Editing a nanobody against a PAS domain-containing protein

The target is a PAS domain-containing protein from Oscillatoriales.

Target sequence: MYPSYIAGTDQLYPDDNLPLERAWRGESVVVDDIEVHQPDRIIPVEARARPIHDAHGNITFAITTFQDINERQKAEA

Starting nanobody, numbered sequentially along the chain: QVQLAETGGGLVQPGGARTLSCAASESSIIYYNMGWYRQAPGKPRELVAEISTGGKAKYGDSLKGRFTISRDNAANTVNLQMNNLAPEDTALYYCNAIRRLGNALRGYWGQGTQVTVSS

A model of the two together, with the target as the first chain:
Amino acid sequence: MYPSYIAGTDQLYPDDNLPLERAWRGESVVVDDIEVHQPDRIIPVEARARPIHDAHGNITFAITTFQDINERQKAEA
Amino acid sequence: QVQLAETGGGLVQPGGARTLSCAASESSIIYYNMGWYRQAPGKPRELVAEISTGGKAKYGDSLKGRFTISRDNAANTVNLQMNNLAPEDTALYYCNAIRRLGNALRGYWGQGTQVTVSS
Repeated sequence: MYPSYIAGTDQLYPDDNLPLERAWRGESVVVDDIEVHQPDRIIPVEARARPIHDAHGNITFAITTFQDINERQKAEA
Repeated sequence: QVQLAETGGGLVQPGGARTLSCAASESSIIYYNMGWYRQAPGKPRELVAEISTGGKAKYGDSLKGRFTISRDNAANTVNLQMNNLAPEDTALYYCNAIRRLGNALRGYWGQGTQVTVSS
């Protein structure tokens, strides 16, 4: 798994602020302040995360998805 | 899939101590981060303690070093030692097991055990 950084910095993304961790705590989040550092490139991503509740209201899953937003960011520049 | 059963709750006098135990079945806890949460009436469920697969513990902010989590992978159990209990510790205490599966966390909960500290 490749490390994630706060976009535009050399700071590792804080573990307790990762979208998946926030979702486990009950937040549904959409963020775009994450860059994934691969060996030969940096990928800006939009991360989405949300909890999934069972019939009793307990969170039994948290899920996250990442979308490469490099082309979107070029268009916005 | 893992099944979790909490024991050790009950009535405790202020300043007292209690050990909660969580027995896991259907799967080994070696694959799971294990934790204890609590919920008092009318309040949201809050983290009490968590212990990683590697044995590193993390505690909720309000506990002031009074609680200790431990795991026994061979016995498939997780324990919570609670010391110097006060009425504000009265709550339903839940055991929890969490496993990372790629882009998801999968979690399981016990039914809870009640700890009541007399006022």

Every structure and outcome here is a computational prediction, and none comes from an assay.

1. What does Ile98→Thr + Gly107→Asn do to the starting nanobody, the parent sequence for this step? Both positions lie in the binder's CDR3 loop, where Ile98 rests against target Trp24 and Gly107 makes a backbone hydrogen bond with target Thr60. Prediction: The variant scores far below the parent, and the model cannot place it reliably. Threonine offers less hydrophobic surface and asparagine may crowd the backbone pairing, but their effects cannot be separated.

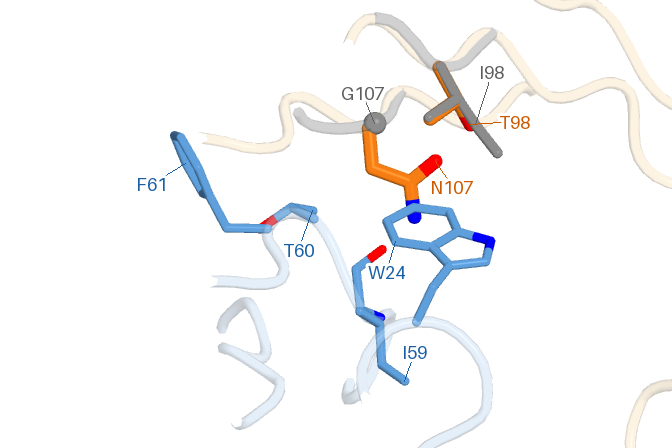
Ile98→Thr + Gly107→Asn laid onto the parent's pose near target Trp24 and Thr60, with old side chains gray, new ones orange and target residues blue. These views use one predicted model apiece and draw its polar contacts as dashes; the discussion ignores those that don't recur across predictions.

2. How does Leu105→Trp fare? This CDR3 leucine lies against the target's helical Leu20 and Trp24, while its backbone hydrogen-bonds to Ala62 in a target strand. Prediction: Affinity is predicted to be lower, so the parent stays. Tryptophan keeps those contacts and also reaches target Glu21. Bringing a bulky ring against that charged side chain may carry a cost.

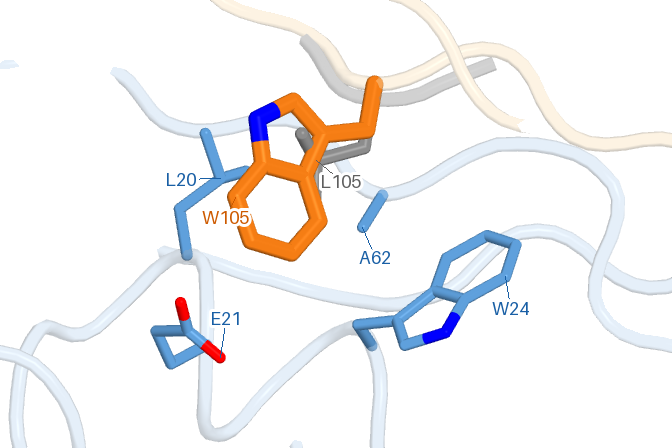
Leu105→Trp beside target Leu20, Glu21, Trp24 and Ala62.

3. What about Asn103→Gln + Ala104→Phe, also in CDR3? Asn103 touches target Thr64 and pairs with its backbone, and Ala104 meets target Ile63. Prediction: The pair is deleterious in the model and is dropped. Both new residues keep the same partners, so the contacts do not explain the loss.

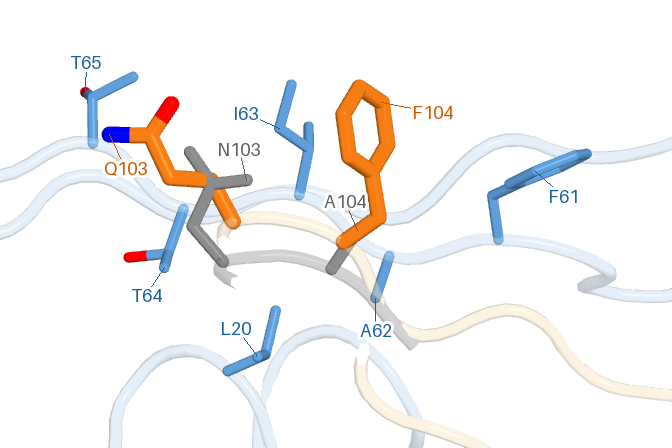
Asn103→Gln + Ala104→Phe beside target Ile63 and Thr64.

4. What follows from Leu105→Ser, a small polar residue in place of the leucine that meets target Leu20 and Trp24? Prediction: The variant is far less likely to bind, by the model, and no dependable complex emerges. Serine can supply the same backbone atoms but cannot cover the hydrophobic patch, which suggests that backbone pairing alone is insufficient here.

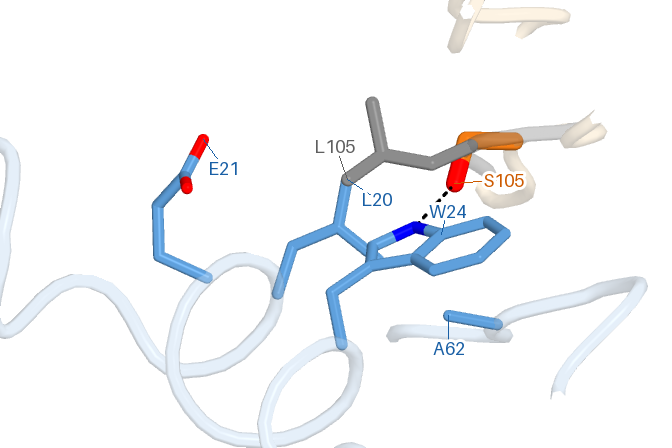
Leu105→Ser with target Leu20, Glu21, Trp24 and Ala62.

5. How does Ala104→Val change things, where the binder's alanine presents a single methyl group to target Ile63? Prediction: This edit scores above the parent and is carried into the new parent sequence. Valine still contacts Ile63. Its compact branched side chain probably fits that neighbor more fully, and valine generally favors the extended backbone used in strand pairing.

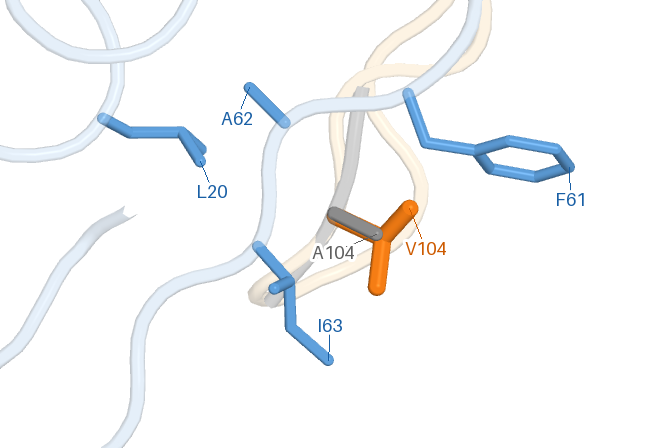
Ala104→Val beside target Phe61, Ala62 and Ile63.

6. With Val104 in place, what does Leu105→Trp do? The binder's leucine now touches target Ala62 as well as Leu20 and Trp24. Prediction: Computed affinity is lower, and leucine stays. Tryptophan reaches Glu21 and keeps the backbone bond to Ala62 but no longer nestles against that residue, while binder Arg100 loses contact with Leu20. The large ring seems to unsettle its surroundings.

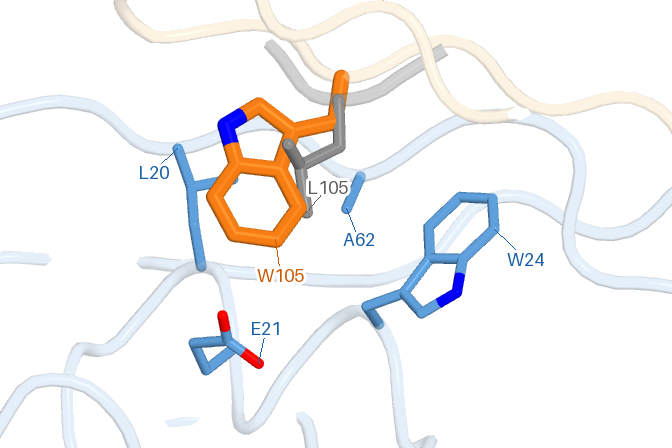
Leu105→Trp in the Val104 background, with target Leu20, Glu21, Trp24 and Ala62.

7. What comes of Gly102→Arg + Leu105→Ser? Gly102 in CDR3 only grazes target Leu20, whereas Leu105 sits against Leu20, Trp24 and Ala62. Prediction: The pair is strongly deleterious in the model, leaving no trustworthy pose, and is discarded. Ser105 did similar damage alone in step 4, so it could account for this result, and the effect of Arg102 remains unknown.

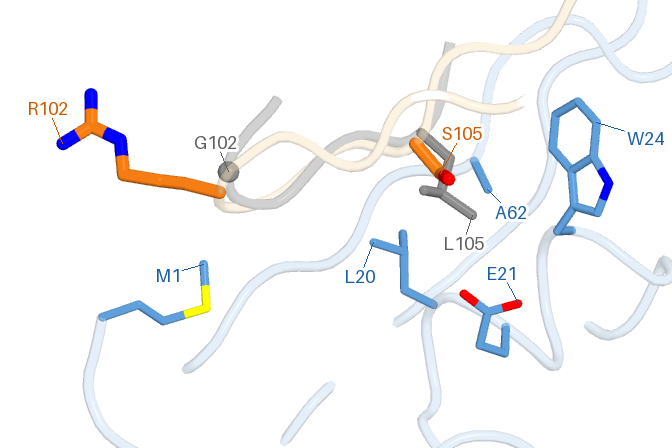
Gly102→Arg + Leu105→Ser with target Met1, Leu20, Glu21 and Trp24.

8. What happens with Gly107→Gln alone, at the binder position whose backbone bonds to target Thr60? Prediction: It scores far below the parent, with no reliable placement on the target. Glycine has no side chain and can adopt unusual backbone angles. Glutamine may need room that is unavailable, or may disfavor the required shape.

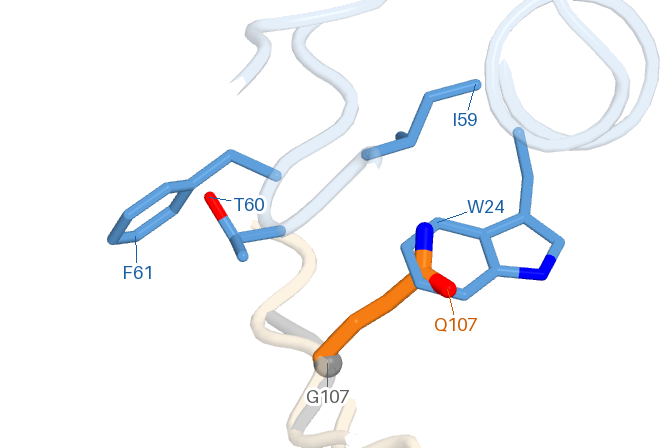
Gly107→Gln laid onto the parent's pose, with target Trp24, Ile59, Thr60 and Phe61.

9. And Gly107→Arg, which puts a long, positively charged side chain at the same link to target Thr60? Prediction: Modelled affinity is far lower, and the binding geometry is again unresolved. Charged and neutral replacements fare alike, pointing to space or backbone shape as the likely constraint.

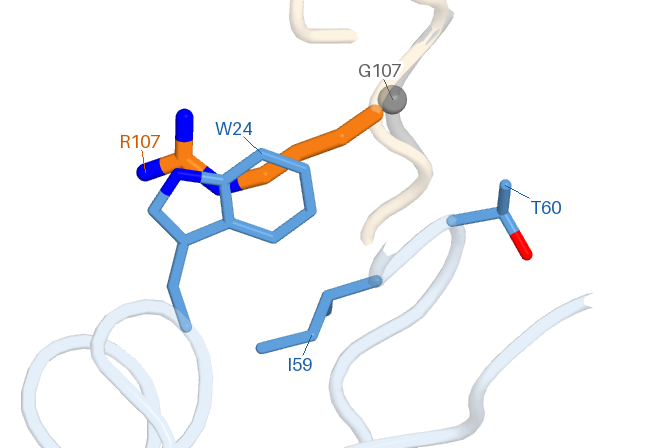
Gly107→Arg laid onto the parent's pose, with target Trp24, Ile59 and Thr60.

10. How does the binder respond to Arg100→His + Arg106→Ser? These CDR3 arginines lean on target Leu20 and Phe61, respectively. Prediction: The variant is less likely to bind, by the model, and is set aside. It docks differently, with His100 making no stable target contact and Ser106 just brushing target Thr64 and Thr65. Arginine's long hydrocarbon stem can pack against nonpolar groups, so losing one or both stems may permit the shift.

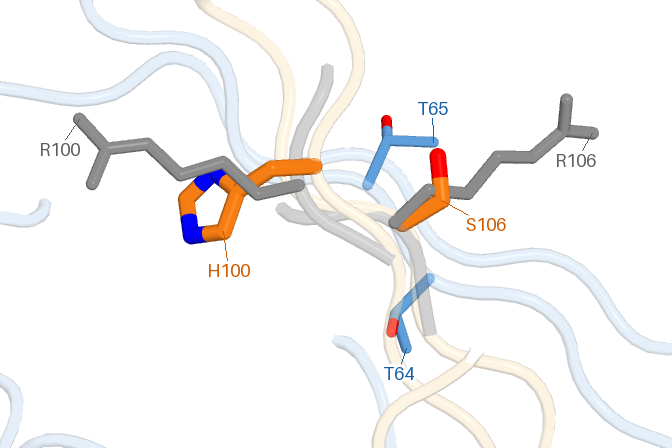
Arg100→His + Arg106→Ser near target Thr64 and Thr65, with the parent laid onto the new pose.

11. What if the pair is Arg100→Val + Arg106→Ser, replacing the same contacts with target Leu20 and Phe61? Prediction: This scores below the parent, which is retained. The pose changes again, Val100 finds no lasting partner, and Ser106 only skims Thr64 and Thr65. The shared serine is a plausible cause, but neither step isolates it.

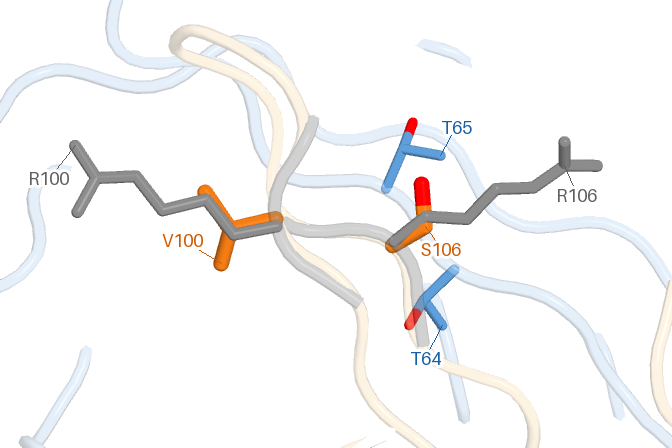
Arg100→Val + Arg106→Ser near target Thr64 and Thr65, with the parent laid onto the new pose.

12. What does Gly107→His do, placing a flat ring where the binder's backbone meets target Thr60? Prediction: The edit is strongly deleterious in the model, which settles on no credible pose. Amide, charged and aromatic side chains have now all fared poorly here, so the site probably depends on glycine's small size or flexibility.

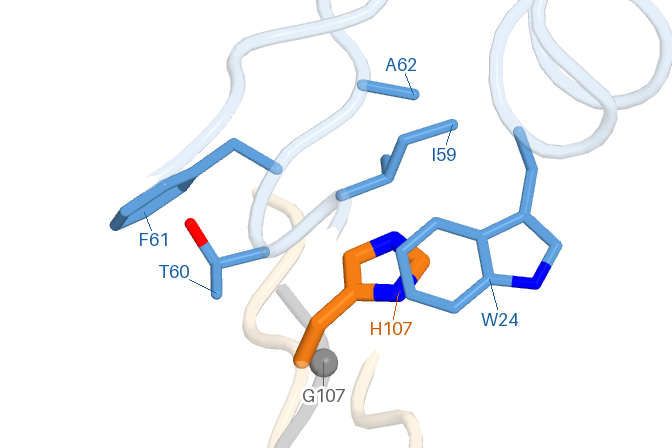
Gly107→His laid onto the parent's pose, with target Trp24, Ile59, Thr60, Phe61 and Ala62.

13. Where does Leu105→Phe land, exchanging the leucine against target Leu20, Trp24 and Ala62 for an aromatic ring? Prediction: The edit is predicted to be neutral, and leucine stays. Phenylalanine touches Leu20, Glu21 and Trp24 and keeps the backbone bond to Ala62, though not the close packing there. Its partners match those of tryptophan in step 6, so its smaller ring may simply be easier to accommodate.

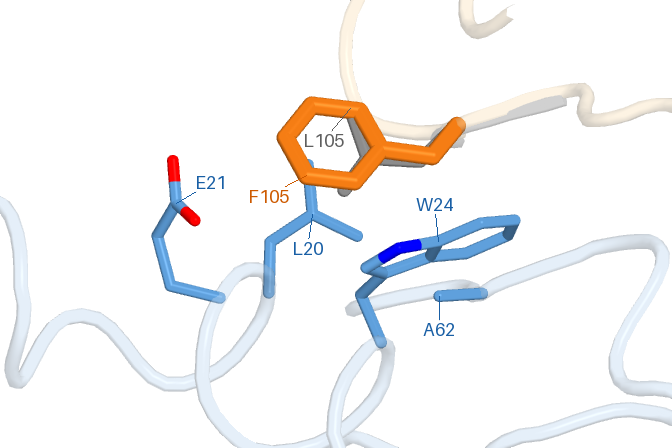
Leu105→Phe beside target Leu20, Glu21, Trp24 and Ala62.

14. What about Ile98→Arg + Leu105→Trp? Both old binder residues touch target Trp24, and Leu105 also meets Leu20 and Ala62. Prediction: Computed affinity is far higher, and both edits enter the parent sequence. Arg98 keeps contact with Trp24 and forms a salt bridge with target Glu21. Trp105 hydrogen-bonds to Glu21 while retaining all of leucine's contacts, and binder Asn96 now touches Trp24. Tryptophan alone scored below the same parent in step 6, so the gain depends on Arg98. Arginine may hold the glutamate where tryptophan's ring NH can reach it, although without a test of Arg98 alone, tryptophan's share is uncertain.

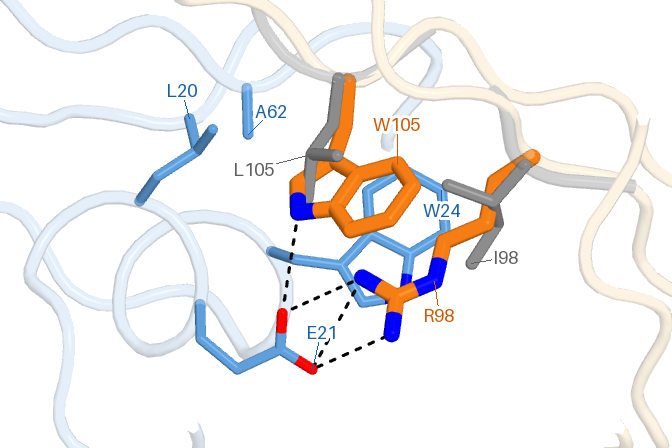
Ile98→Arg + Leu105→Trp with target Leu20, Glu21, Trp24 and Ala62.

15. How does Ala57→Leu + Arg100→Tyr compare? Ala57 in CDR2 has no consistent contact with the target, while Arg100 lies against target Leu20. Prediction: The pair is predicted to be beneficial and joins the parent sequence. Leu57 still lacks a stable partner, Tyr100 rests on Leu20, and binder Asn103 gains contact with target Phe66. Tyrosine's broad ring plausibly covers the leucine better, but an indirect contribution from Leu57 cannot be excluded.

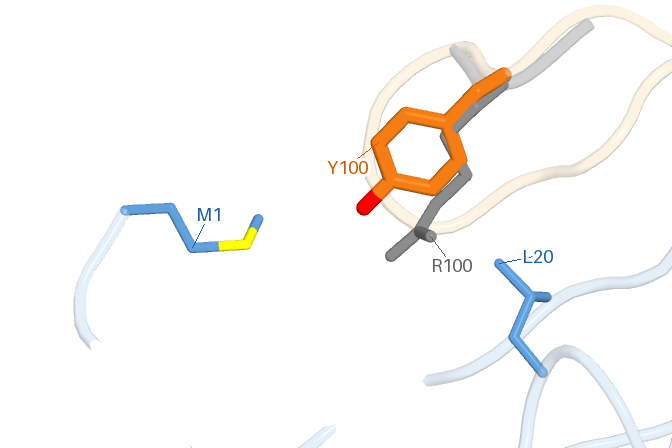
Arg100→Tyr beside target Met1 and Leu20.

16. What results from Trp105→Leu + Arg106→Ala? Binder Trp105 touches target Leu20, Glu21, Trp24 and Ala62 and hydrogen-bonds to Glu21. Arg106 lies against target Phe61 and bonds to the Thr60 backbone. Prediction: The variant scores below the parent and is not kept. Leu105 retains Leu20, Trp24 and the backbone bond to Ala62, and Ala106 still touches Phe61, but the side-chain bonds to Glu21 and Thr60 disappear. Binder Asn96, Asn103 and Trp109 also lose packing against target Trp24, Phe66 and Asn58, respectively. New hydrogen bonds from binder Tyr100 to Glu21 and from Asn103 to the Thr64 backbone apparently do not compensate, and the loss cannot be assigned to either edit alone.

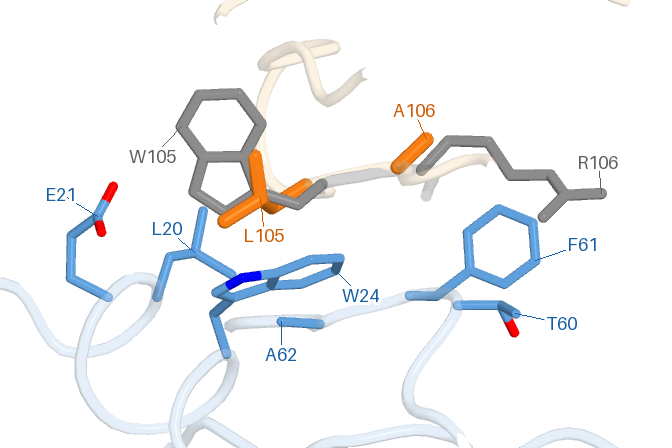
Trp105→Leu + Arg106→Ala with target Leu20, Glu21, Trp24, Thr60, Phe61 and Ala62.

The best design is the one from step 15, carrying Ala57→Leu + Ile98→Arg + Arg100→Tyr + Ala104→Val + Leu105→Trp. It scores far above the starting nanobody, and its modelled interface is confident.

Final sequence: QVQLAETGGGLVQPGGARTLSCAASESSIIYYNMGWYRQAPGKPRELVAEISTGGKLKYGDSLKGRFTISRDNAANTVNLQMNNLAPEDTALYYCNARRYLGNVWRGYWGQGTQVTVSS

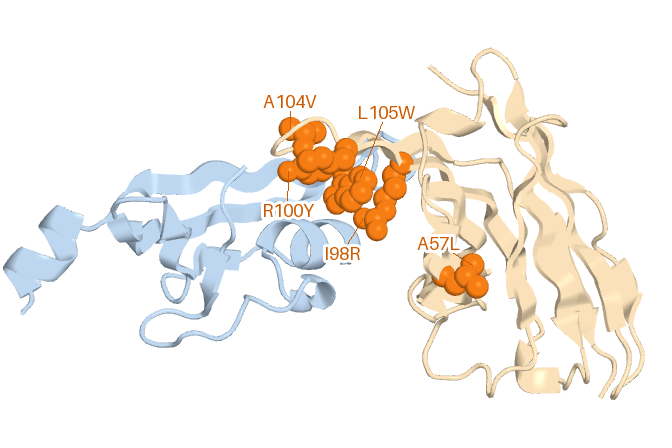
The whole final complex, with the target pale blue, the binder pale orange and side chains that differ from the start as orange spheres.

What does this target want from a binder? The predictions favor a CDR3 that runs along the target strand, with binder residues 103, 105 and 107 making backbone bonds to Thr64, Ala62 and Thr60. They favor glycine at 107, a compact valine at 104 against Ile63, and a large hydrophobic side chain at 105 over Leu20 and Trp24. The best combination puts Trp105 alongside Arg98, both engaging target Glu21, with Tyr100 on Leu20 and Arg106 on Phe61.

Further modelled contacts come from residues that were never edited. In the binder's framework, Tyr37 hydrogen-bonds to target Trp24, Arg45 bonds to Asn58, and Trp109 touches both while bonding to the Ile59 backbone. Lys58 in CDR2 forms salt bridges with target Asp16 and Glu21.

The predictions argue against replacing Gly107, putting a small polar residue at 105, or using Trp105 without Arg98. They also suggest caution about shortening Arg106 or putting a bulky ring at 104, though those changes were tested only alongside other edits.